The target is a GINS subunit domain-containing protein from Nitrososphaerota, possibly one domain of it: MIRIADSEGVHVTGFELAEVKFTFESAVDVDVAGTKIKAREGEVMNLPRYVAAILEGEKYGQIQEQDMVVELKQAIVKENVQGEFEISTLDEHFYIRLRAYMKKLPETDYDKVESMLYSLLRKRHGKIVRLADSSKLTAELSSKMTVEEREFYVKLHEISSGFTGRIMGGEK

The starting binder is a 116-residue nanobody: EVKLVESGGGLVQPGGSLRLSCAASGSLSSLDDIGWYRQTPGKQRDLVADIDDTGLKVYGDSVKGRFTISRDNTKNTVYLQMNSLKPEDTAVYYCYGLVDFEKNYWGQGTQVTVSS

Co-folded model of the target and the binder:
Amino acid sequence: MIRIADSEGVHVTGFELAEVKFTFESAVDVDVAGTKIKAREGEVMNLPRYVAAILEGEKYGQIQEQDMVVELKQAIVKENVQGEFEISTLDEHFYIRLRAYMKKLPETDYDKVESMLYSLLRKRHGKIVRLADSSKLTAELSSKMTVEEREFYVKLHEISSGFTGRIMGGEK
Amino acid sequence: EVKLVESGGGLVQPGGSLRLSCAASGSLSSLDDIGWYRQTPGKQRDLVADIDDTGLKVYGDSVKGRFTISRDNTKNTVYLQMNSLKPEDTAVYYCYGLVDFEKNYWGQGTQVTVSS
């Protein structure tokens, strides 16, 4: 079983720069990372995520994560319909967005979404293993995968190719 | 094991309405999700509407405001009320069920044709 809560170390520049909705829970007049922010309690602003994360860490408010239940349900169904050598397209930041969304869920909703995520992961992981065993990562396949999946694919292909090369009498 | 049987498809004029039904052979409470996808030739199946075991409803963008999903647990049946039908709604409509977020069950499909 994959522990989703323990995979928080992945950061990507596009994810951190994207604007998110932030709701202030107190009045502020501060500078954050070179951005001057003045707001009243209850005010909503669109802020770069890295700025919003600092404000949230200082307890000035909360990031309002976009609901991902529809996107996740669609991803599961699409993946189950396609064959074992075909992978559906996910947004490259899909998993990190989903993790951010899941951190905000009440416990009862979290368990359901976690089960959905495990189902999707098992299916895509199996397909990636089969594809990576047979070929290098092409631009076409790369465009269908998240950043984490691309890294996994490349490393797995290197390991698989290295094994085959050693058995056949030398690496190529 | 779940068996799903659709009914209610047919020919309808633009602006008209249809109601699709999906009868499940097992209890609806055994499904995490039940709903409707549609498919036109040469395309992947698209989400139309979904209702989960808590009653949460989800709709595809192109049908929001026009279609309504509902379920009747006493009849073990899910309904899709389709109003303000357009020619682009022409498709085969499939009932689907999801168990353990991994096993998909599909009905045989029912044709909906919107044409003058």

The site is a helical surface where the target mixes hydrophobic side chains (V69, V70, V77, V81, M116) with basic ones (K73, K112, R122) and neutral polar ones (Q74, N80, S119). The starting nanobody meets target K73 with D33, D50 and D52, target K112 with D52 and D53, and target R122 with E102. Its aromatic Y37, Y96 and W106 gather around target V77.

Residues are numbered sequentially along each chain, not by an antibody scheme. Every structure and change in binding here is computed rather than measured. Each candidate is built from, and compared with, the best design so far, called the baseline.

## Candidate 1: F101M

Should F101M be adopted in CDR3, the target is predicted to be held about equally tightly. The phenylalanine lies against target K112, S115 and M116, and its backbone hydrogen-bonds to S119. Methionine keeps only a packing contact with S119, which suggests that the ring is dispensable in this setting. The starting design remains the baseline.

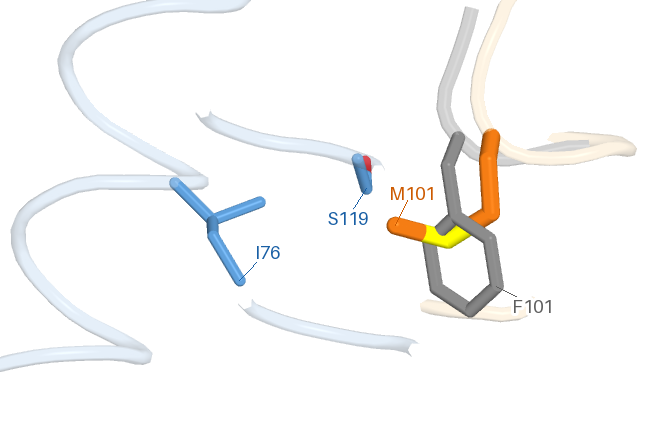
F101M near target I76 and S119, with the old binder laid onto the new pose, the old side chain gray, the new one orange and target residues blue. These views use one predicted model apiece and draw its polar contacts as dashes; some don't hold up in repeat predictions, and the text doesn't count them.

## Candidate 2: D33E and D50Y

Set against the baseline, the variant with D33E in CDR1 and D50Y in CDR2 has inferior predicted binding. Both aspartates form salt bridges with target K73. One acid is now longer and the other gives way to a bulky neutral ring, which plausibly upsets that pairing. The variant cannot be placed reliably on the target, so its contacts are unknown, and neither substitution is kept.

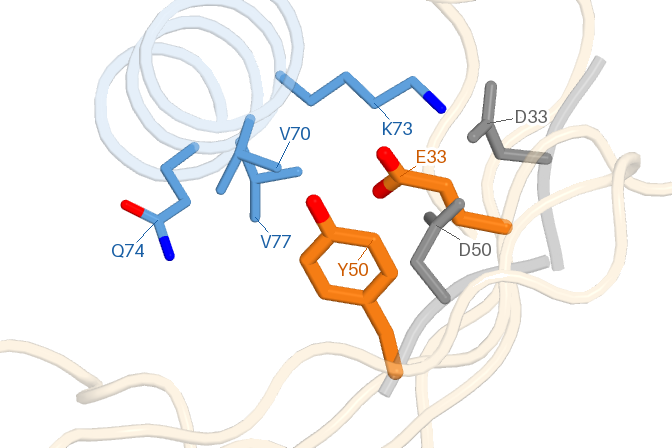
D33E and D50Y beside target V70, K73, Q74 and V77.

## Candidate 3: L56W

L56W, in CDR2, brings a large gain in predicted affinity. Leucine makes no consistent contact, whereas tryptophan reaches target V69, K112 and M116. Its broad ring probably covers a hydrophobic patch, to which the hydrocarbon stem of a lysine can contribute.

Elsewhere, binder Q44 gains a hydrogen bond to target K78, and binder L47 settles against target V70 and K73. Binder D53 loses its salt bridge, and F101 leaves target K112 and S115. This candidate becomes the baseline.

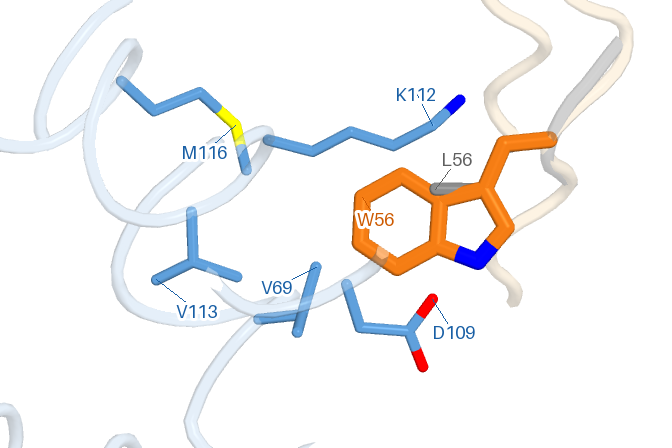
L56W among target V69, D109, K112, V113 and M116, with the old binder laid onto the new pose.

## Candidate 4: V58A

The CDR2 mutant V58A is classed as roughly neutral for predicted affinity. Valine touches target V69 and K73, while the shorter alanine reaches only K73. Binder W56 picks up packing and a hydrogen bond with target D109, which may offset the loss. The baseline keeps V58.

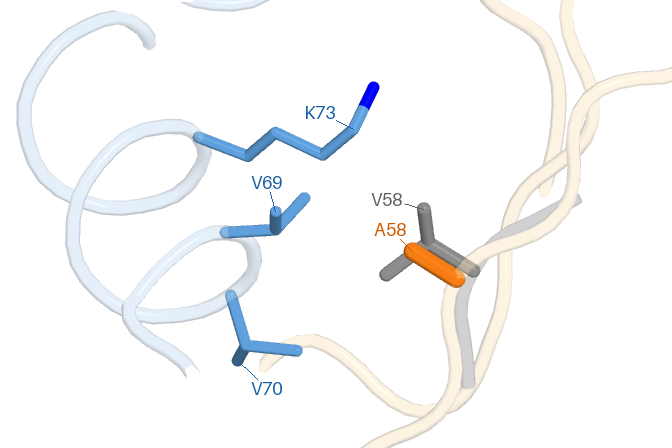
V58A beside target V69, V70 and K73.

## Candidate 5: D52A and D100H

Introduced together, D52A in CDR2 and D100H in CDR3 compromise the modelled affinity. Alanine gives up the salt bridge to target K112, and binder T54 loses its hydrogen bond to the same lysine. Position 100 only grazes target S119 with either side chain. The lost lysine contacts are the likelier cause, though a paired change cannot establish that. Both substitutions are dropped.

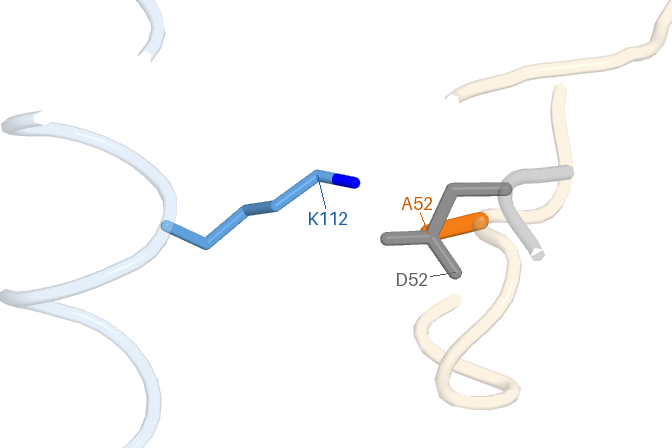
D52A and target K112.

## Candidate 6: D33V

With D33V in CDR1, the binder is expected to hold the target more weakly. The salt bridge to target K73 is exchanged for a hydrophobic contact with V77, and the binder shifts. Its Y37, Q44 and D50 find new contacts with target V81, E86 and Q74, respectively, while Q44 leaves target K78 and L47 leaves target V70 and K73. The new arrangement apparently fails to repay those losses, and the baseline stands.

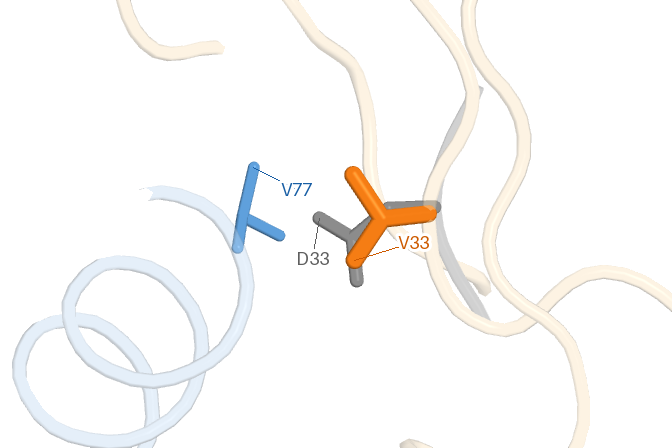
D33V near target V77, with the old binder laid onto the new pose.

## Candidate 7: D33Q and D50W

Compared with the baseline, the D33Q and D50W variant shows far inferior computed binding. Both of these acidic partners of target K73 become neutral, and position 50 grows much larger. No dependable arrangement of the complex emerges, so lost charge pairing and crowding around the lysine are only inferences. Neither change goes forward.

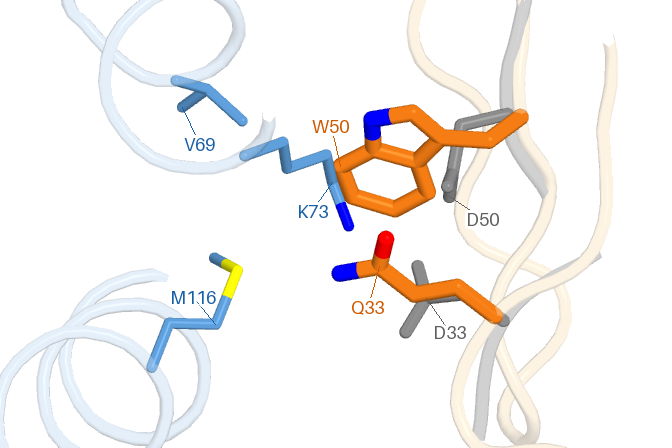
D33Q and D50W near target V69, K73 and M116, with the variant laid onto the earlier design's pose.

## Candidate 8: Y59W and N104K

Y59W in CDR2 with N104K in CDR3 leads to a large loss of predicted affinity. In the baseline, Y59 merely brushes target V70, but N104 rests against target N80 and hydrogen-bonds to it and to the backbone of V77. A long, charged lysine would struggle to imitate that compact amide. The variant's placement is uncertain, however, and neither substitution can be singled out. Both are discarded.

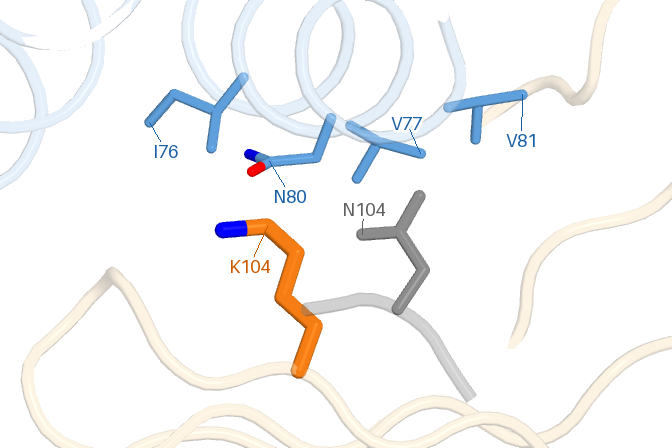
N104K beside target I76, V77, N80 and V81.

## Candidate 9: N104G

On its own, N104G is predicted to be strongly affinity-reducing. Glycine has no side chain, and the asparagine's contacts with target V77 and N80 vanish. Binder L47 also loses its packing against target K73 and its backbone hydrogen bond to Q74. A new backbone bond from binder F101 to target S119 seems poor compensation, and N104 stays.

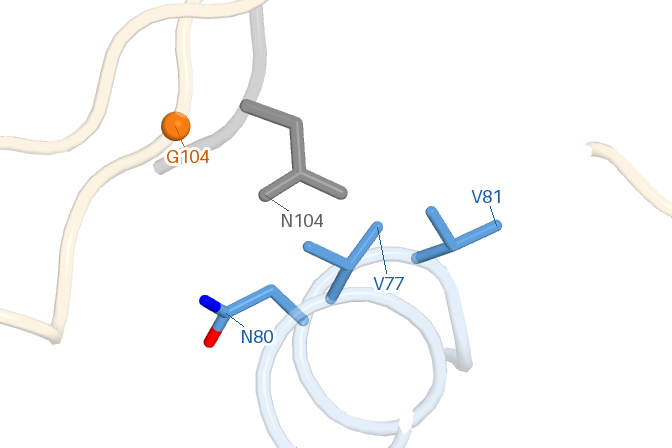
N104G with target V77, N80 and V81.

## Candidate 10: D100R

Placed in CDR3, D100R lowers the computed affinity. The aspartate only skims target S119, but the long arginine brings a positive charge close to target K73. Binder F101 also loses its backbone hydrogen bond to target N80 and its contact with M116. Repulsion is a reasonable explanation, since even a peripheral position can feel a nearby charge. The baseline is unchanged.

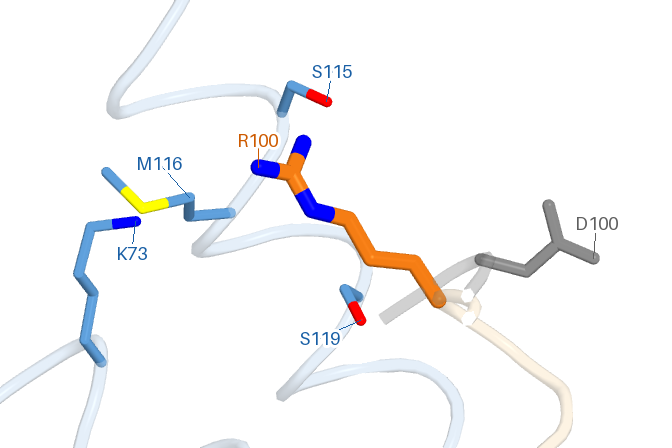
D100R near target K73, S115, M116 and S119.

## Candidate 11: N104M

Should N104M be adopted, the predicted hold on the target becomes far weaker. Methionine still lies against target N80 but lacks the hydrogen bonds to N80 and the V77 backbone. Binder F101 and W106 gain contacts, while L47 and T54 lose some. Read alongside glycine, this suggests that filling the space is insufficient and that the amide's hydrogen bonding matters. The asparagine is retained.

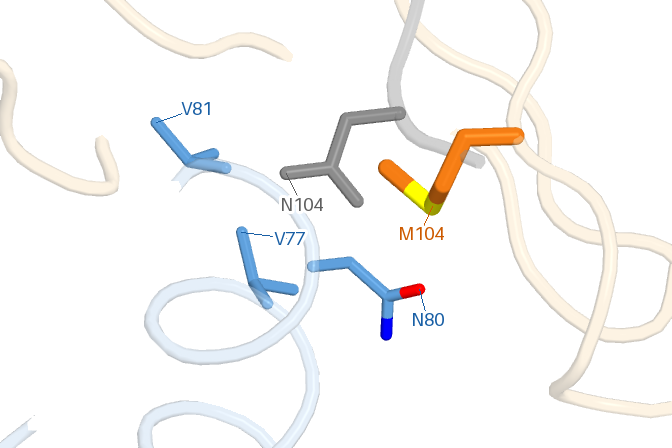
N104M with target V77, N80 and V81.

## Candidate 12: D33F and D53P

Set against the baseline, the variant carrying D33F in CDR1 and D53P in CDR2 has superior predicted binding. Phenylalanine trades the salt bridge with target K73 for packing against K73 and M116, and binder W56 now touches that lysine too. The rings may jointly cover its hydrocarbon stem while binder D50 still pairs with its charge.

Position 53 has no lasting contact before or after, though proline could stiffen the loop. The credit cannot be divided between the substitutions, and both join L56W in the new baseline.

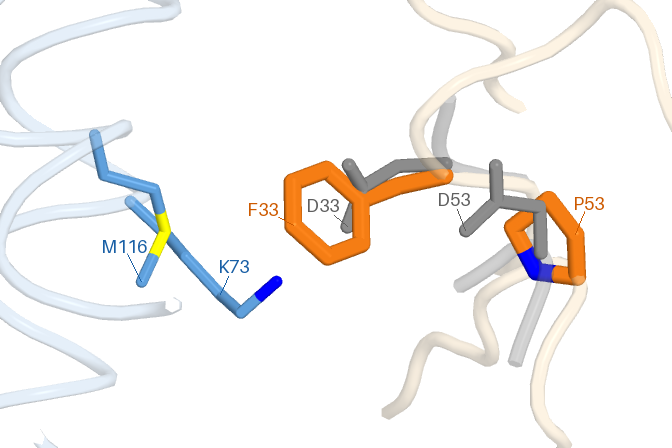
D33F and D53P with target K73 and M116.

## Candidate 13: F33L and F101Y

F33L in CDR1 with F101Y in CDR3 produces a large drop in predicted affinity. Leucine hardly reaches target K73 and loses M116. Tyrosine preserves the contacts of F101 with target N80, M116 and S119, adding a backbone hydrogen bond to S119. Binder W56, Y96 and N104 also lose packing against target K73, V77 and N80, respectively. The contacts point toward the missing ring at position 33, without clearing F101Y. Neither is kept.

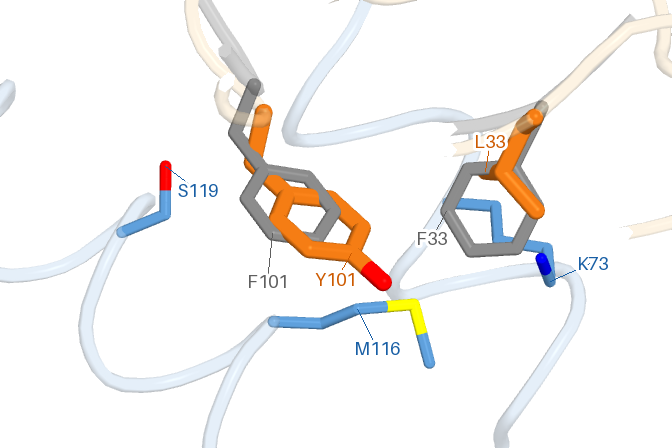
F33L and F101Y beside target K73, M116 and S119.

## Candidate 14: Y59F and Y96P

The mutant combining Y59F in CDR2 and Y96P in CDR3 is modelled as strongly affinity-reducing. Y59 has only a glancing contact with target V70, whereas Y96 sits against target V77. Proline removes that ring and a backbone hydrogen-bond donor, so it may distort the base of CDR3. With no trustworthy placement of the variant, this remains conjecture, and the baseline stands.

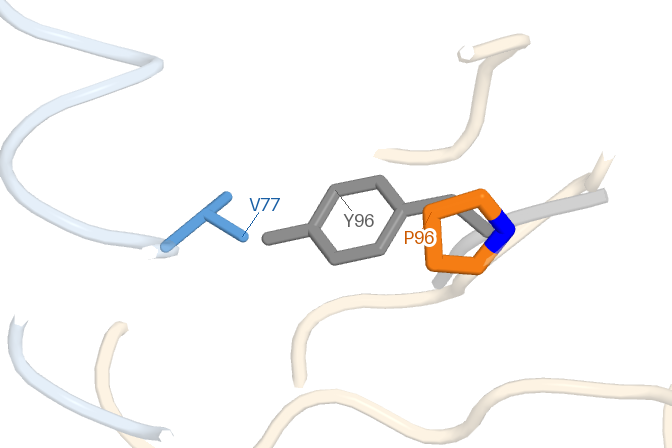
Y96P near target V77, with the variant laid onto the earlier design's pose.

## Candidate 15: D52G

Introduced into CDR2, D52G severely compromises the predicted affinity. The salt bridge to target K112 disappears, along with the hydrogen bond from binder T54 to that lysine. Binder W56 also leaves target K73, and binder N104 loses packing against target V77. Glycine may loosen the loop as well as removing its anchor. D52 stays.

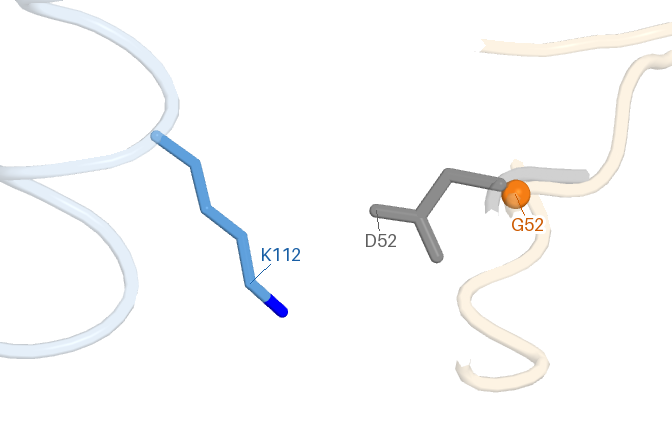
D52G and target K112.

## Candidate 16: D52N

If D52N is adopted, the target is expected to be held more weakly. Asparagine is nearly the same size as aspartate but is uncharged, making this a cleaner test of charge. It has no stable contact with the target, and binder T54 again loses its bond to target K112. The negative charge thus appears important, consistent with the alanine and glycine variants. The baseline keeps its aspartate.

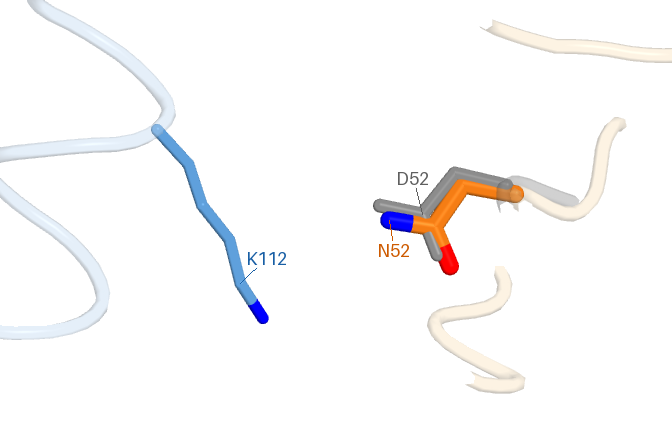
D52N and target K112.

## Candidate 17: T54D

Next to the baseline, the CDR2 variant T54D is practically indistinguishable in computed binding. A hydrogen bond to target K112 becomes a salt bridge. Binder D52 already pairs with this lysine, so another acid may add little once the cost of shedding its water is paid. T54 is retained.

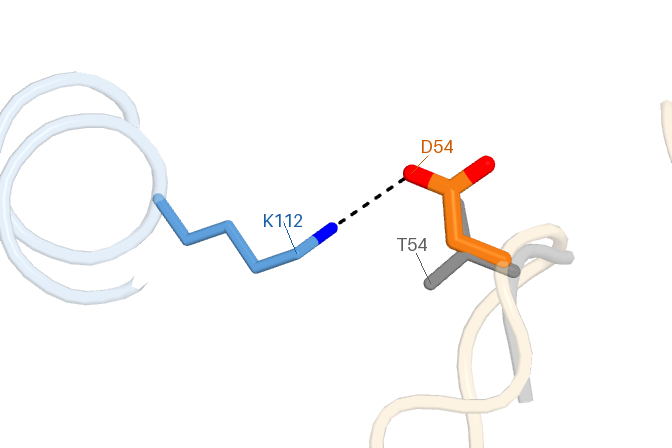
T54D and target K112.

## Candidate 18: D50F

D50F, in CDR2, gives a large loss of predicted affinity. The aspartate both rests against target K73 and forms a salt bridge with it, while the variant has no reliably defined binding position. With F33 already in place, this substitution removes the lysine's remaining acidic partner, plausibly leaving a charge stranded among rings. It is not carried forward.

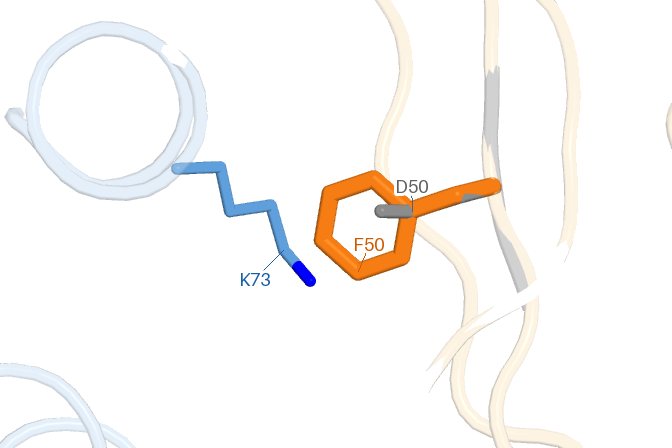
D50F near target K73, with the variant laid onto the earlier design's pose.

## The resulting design

The best design overall is candidate 12, which carries D33F, D53P and L56W and is predicted to bind far better than the start, with a confidently modelled interface.

Its sequence is: EVKLVESGGGLVQPGGSLRLSCAASGSLSSLDFIGWYRQTPGKQRDLVADIDPTGWKVYGDSVKGRFTISRDNTKNTVYLQMNSLKPEDTAVYYCYGLVDFEKNYWGQGTQVTVSS

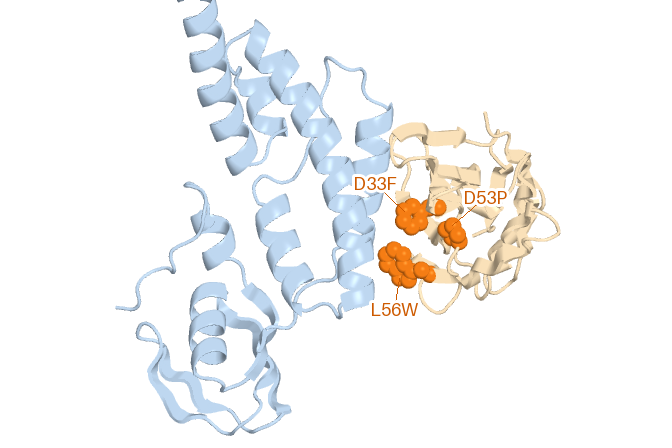
The whole final complex, with the target pale blue, the binder pale orange and the side chains that differ from the start as orange spheres.

## What this target wants

The predictions favor large aromatic side chains over the patch formed by target V69, M116, K73 and K112. Tryptophan at binder position 56 is the clearest case. Phenylalanine at 33 is also favored, although its benefit is seen only together with proline at 53.

They also favor acidic partners for the lysines, with binder D50 facing target K73 and binder D52 facing target K112, supported by either threonine or aspartate at 54. At binder position 104 they prefer asparagine, whose amide can hydrogen-bond to target N80 and the V77 backbone. Binder Y37, Y96 and W106 around target V77, L47 along target V70 to Q74, and E102 opposite target R122 also contribute contacts, but none is tested alone. Positions 58 and 101 look more forgiving, accepting alanine and methionine, respectively, in the backgrounds tried.

The predictions argue against a bulky ring at binder position 50, a neutral residue at 52, loss of the amide at 104 and arginine at 100. Valine at 33 is also disfavored, as are leucine at 33 and proline at 96 on the weaker evidence of paired substitutions. The favored binder covers the target's hydrophobic surface while leaving K73 and K112 each with an acid to pair with.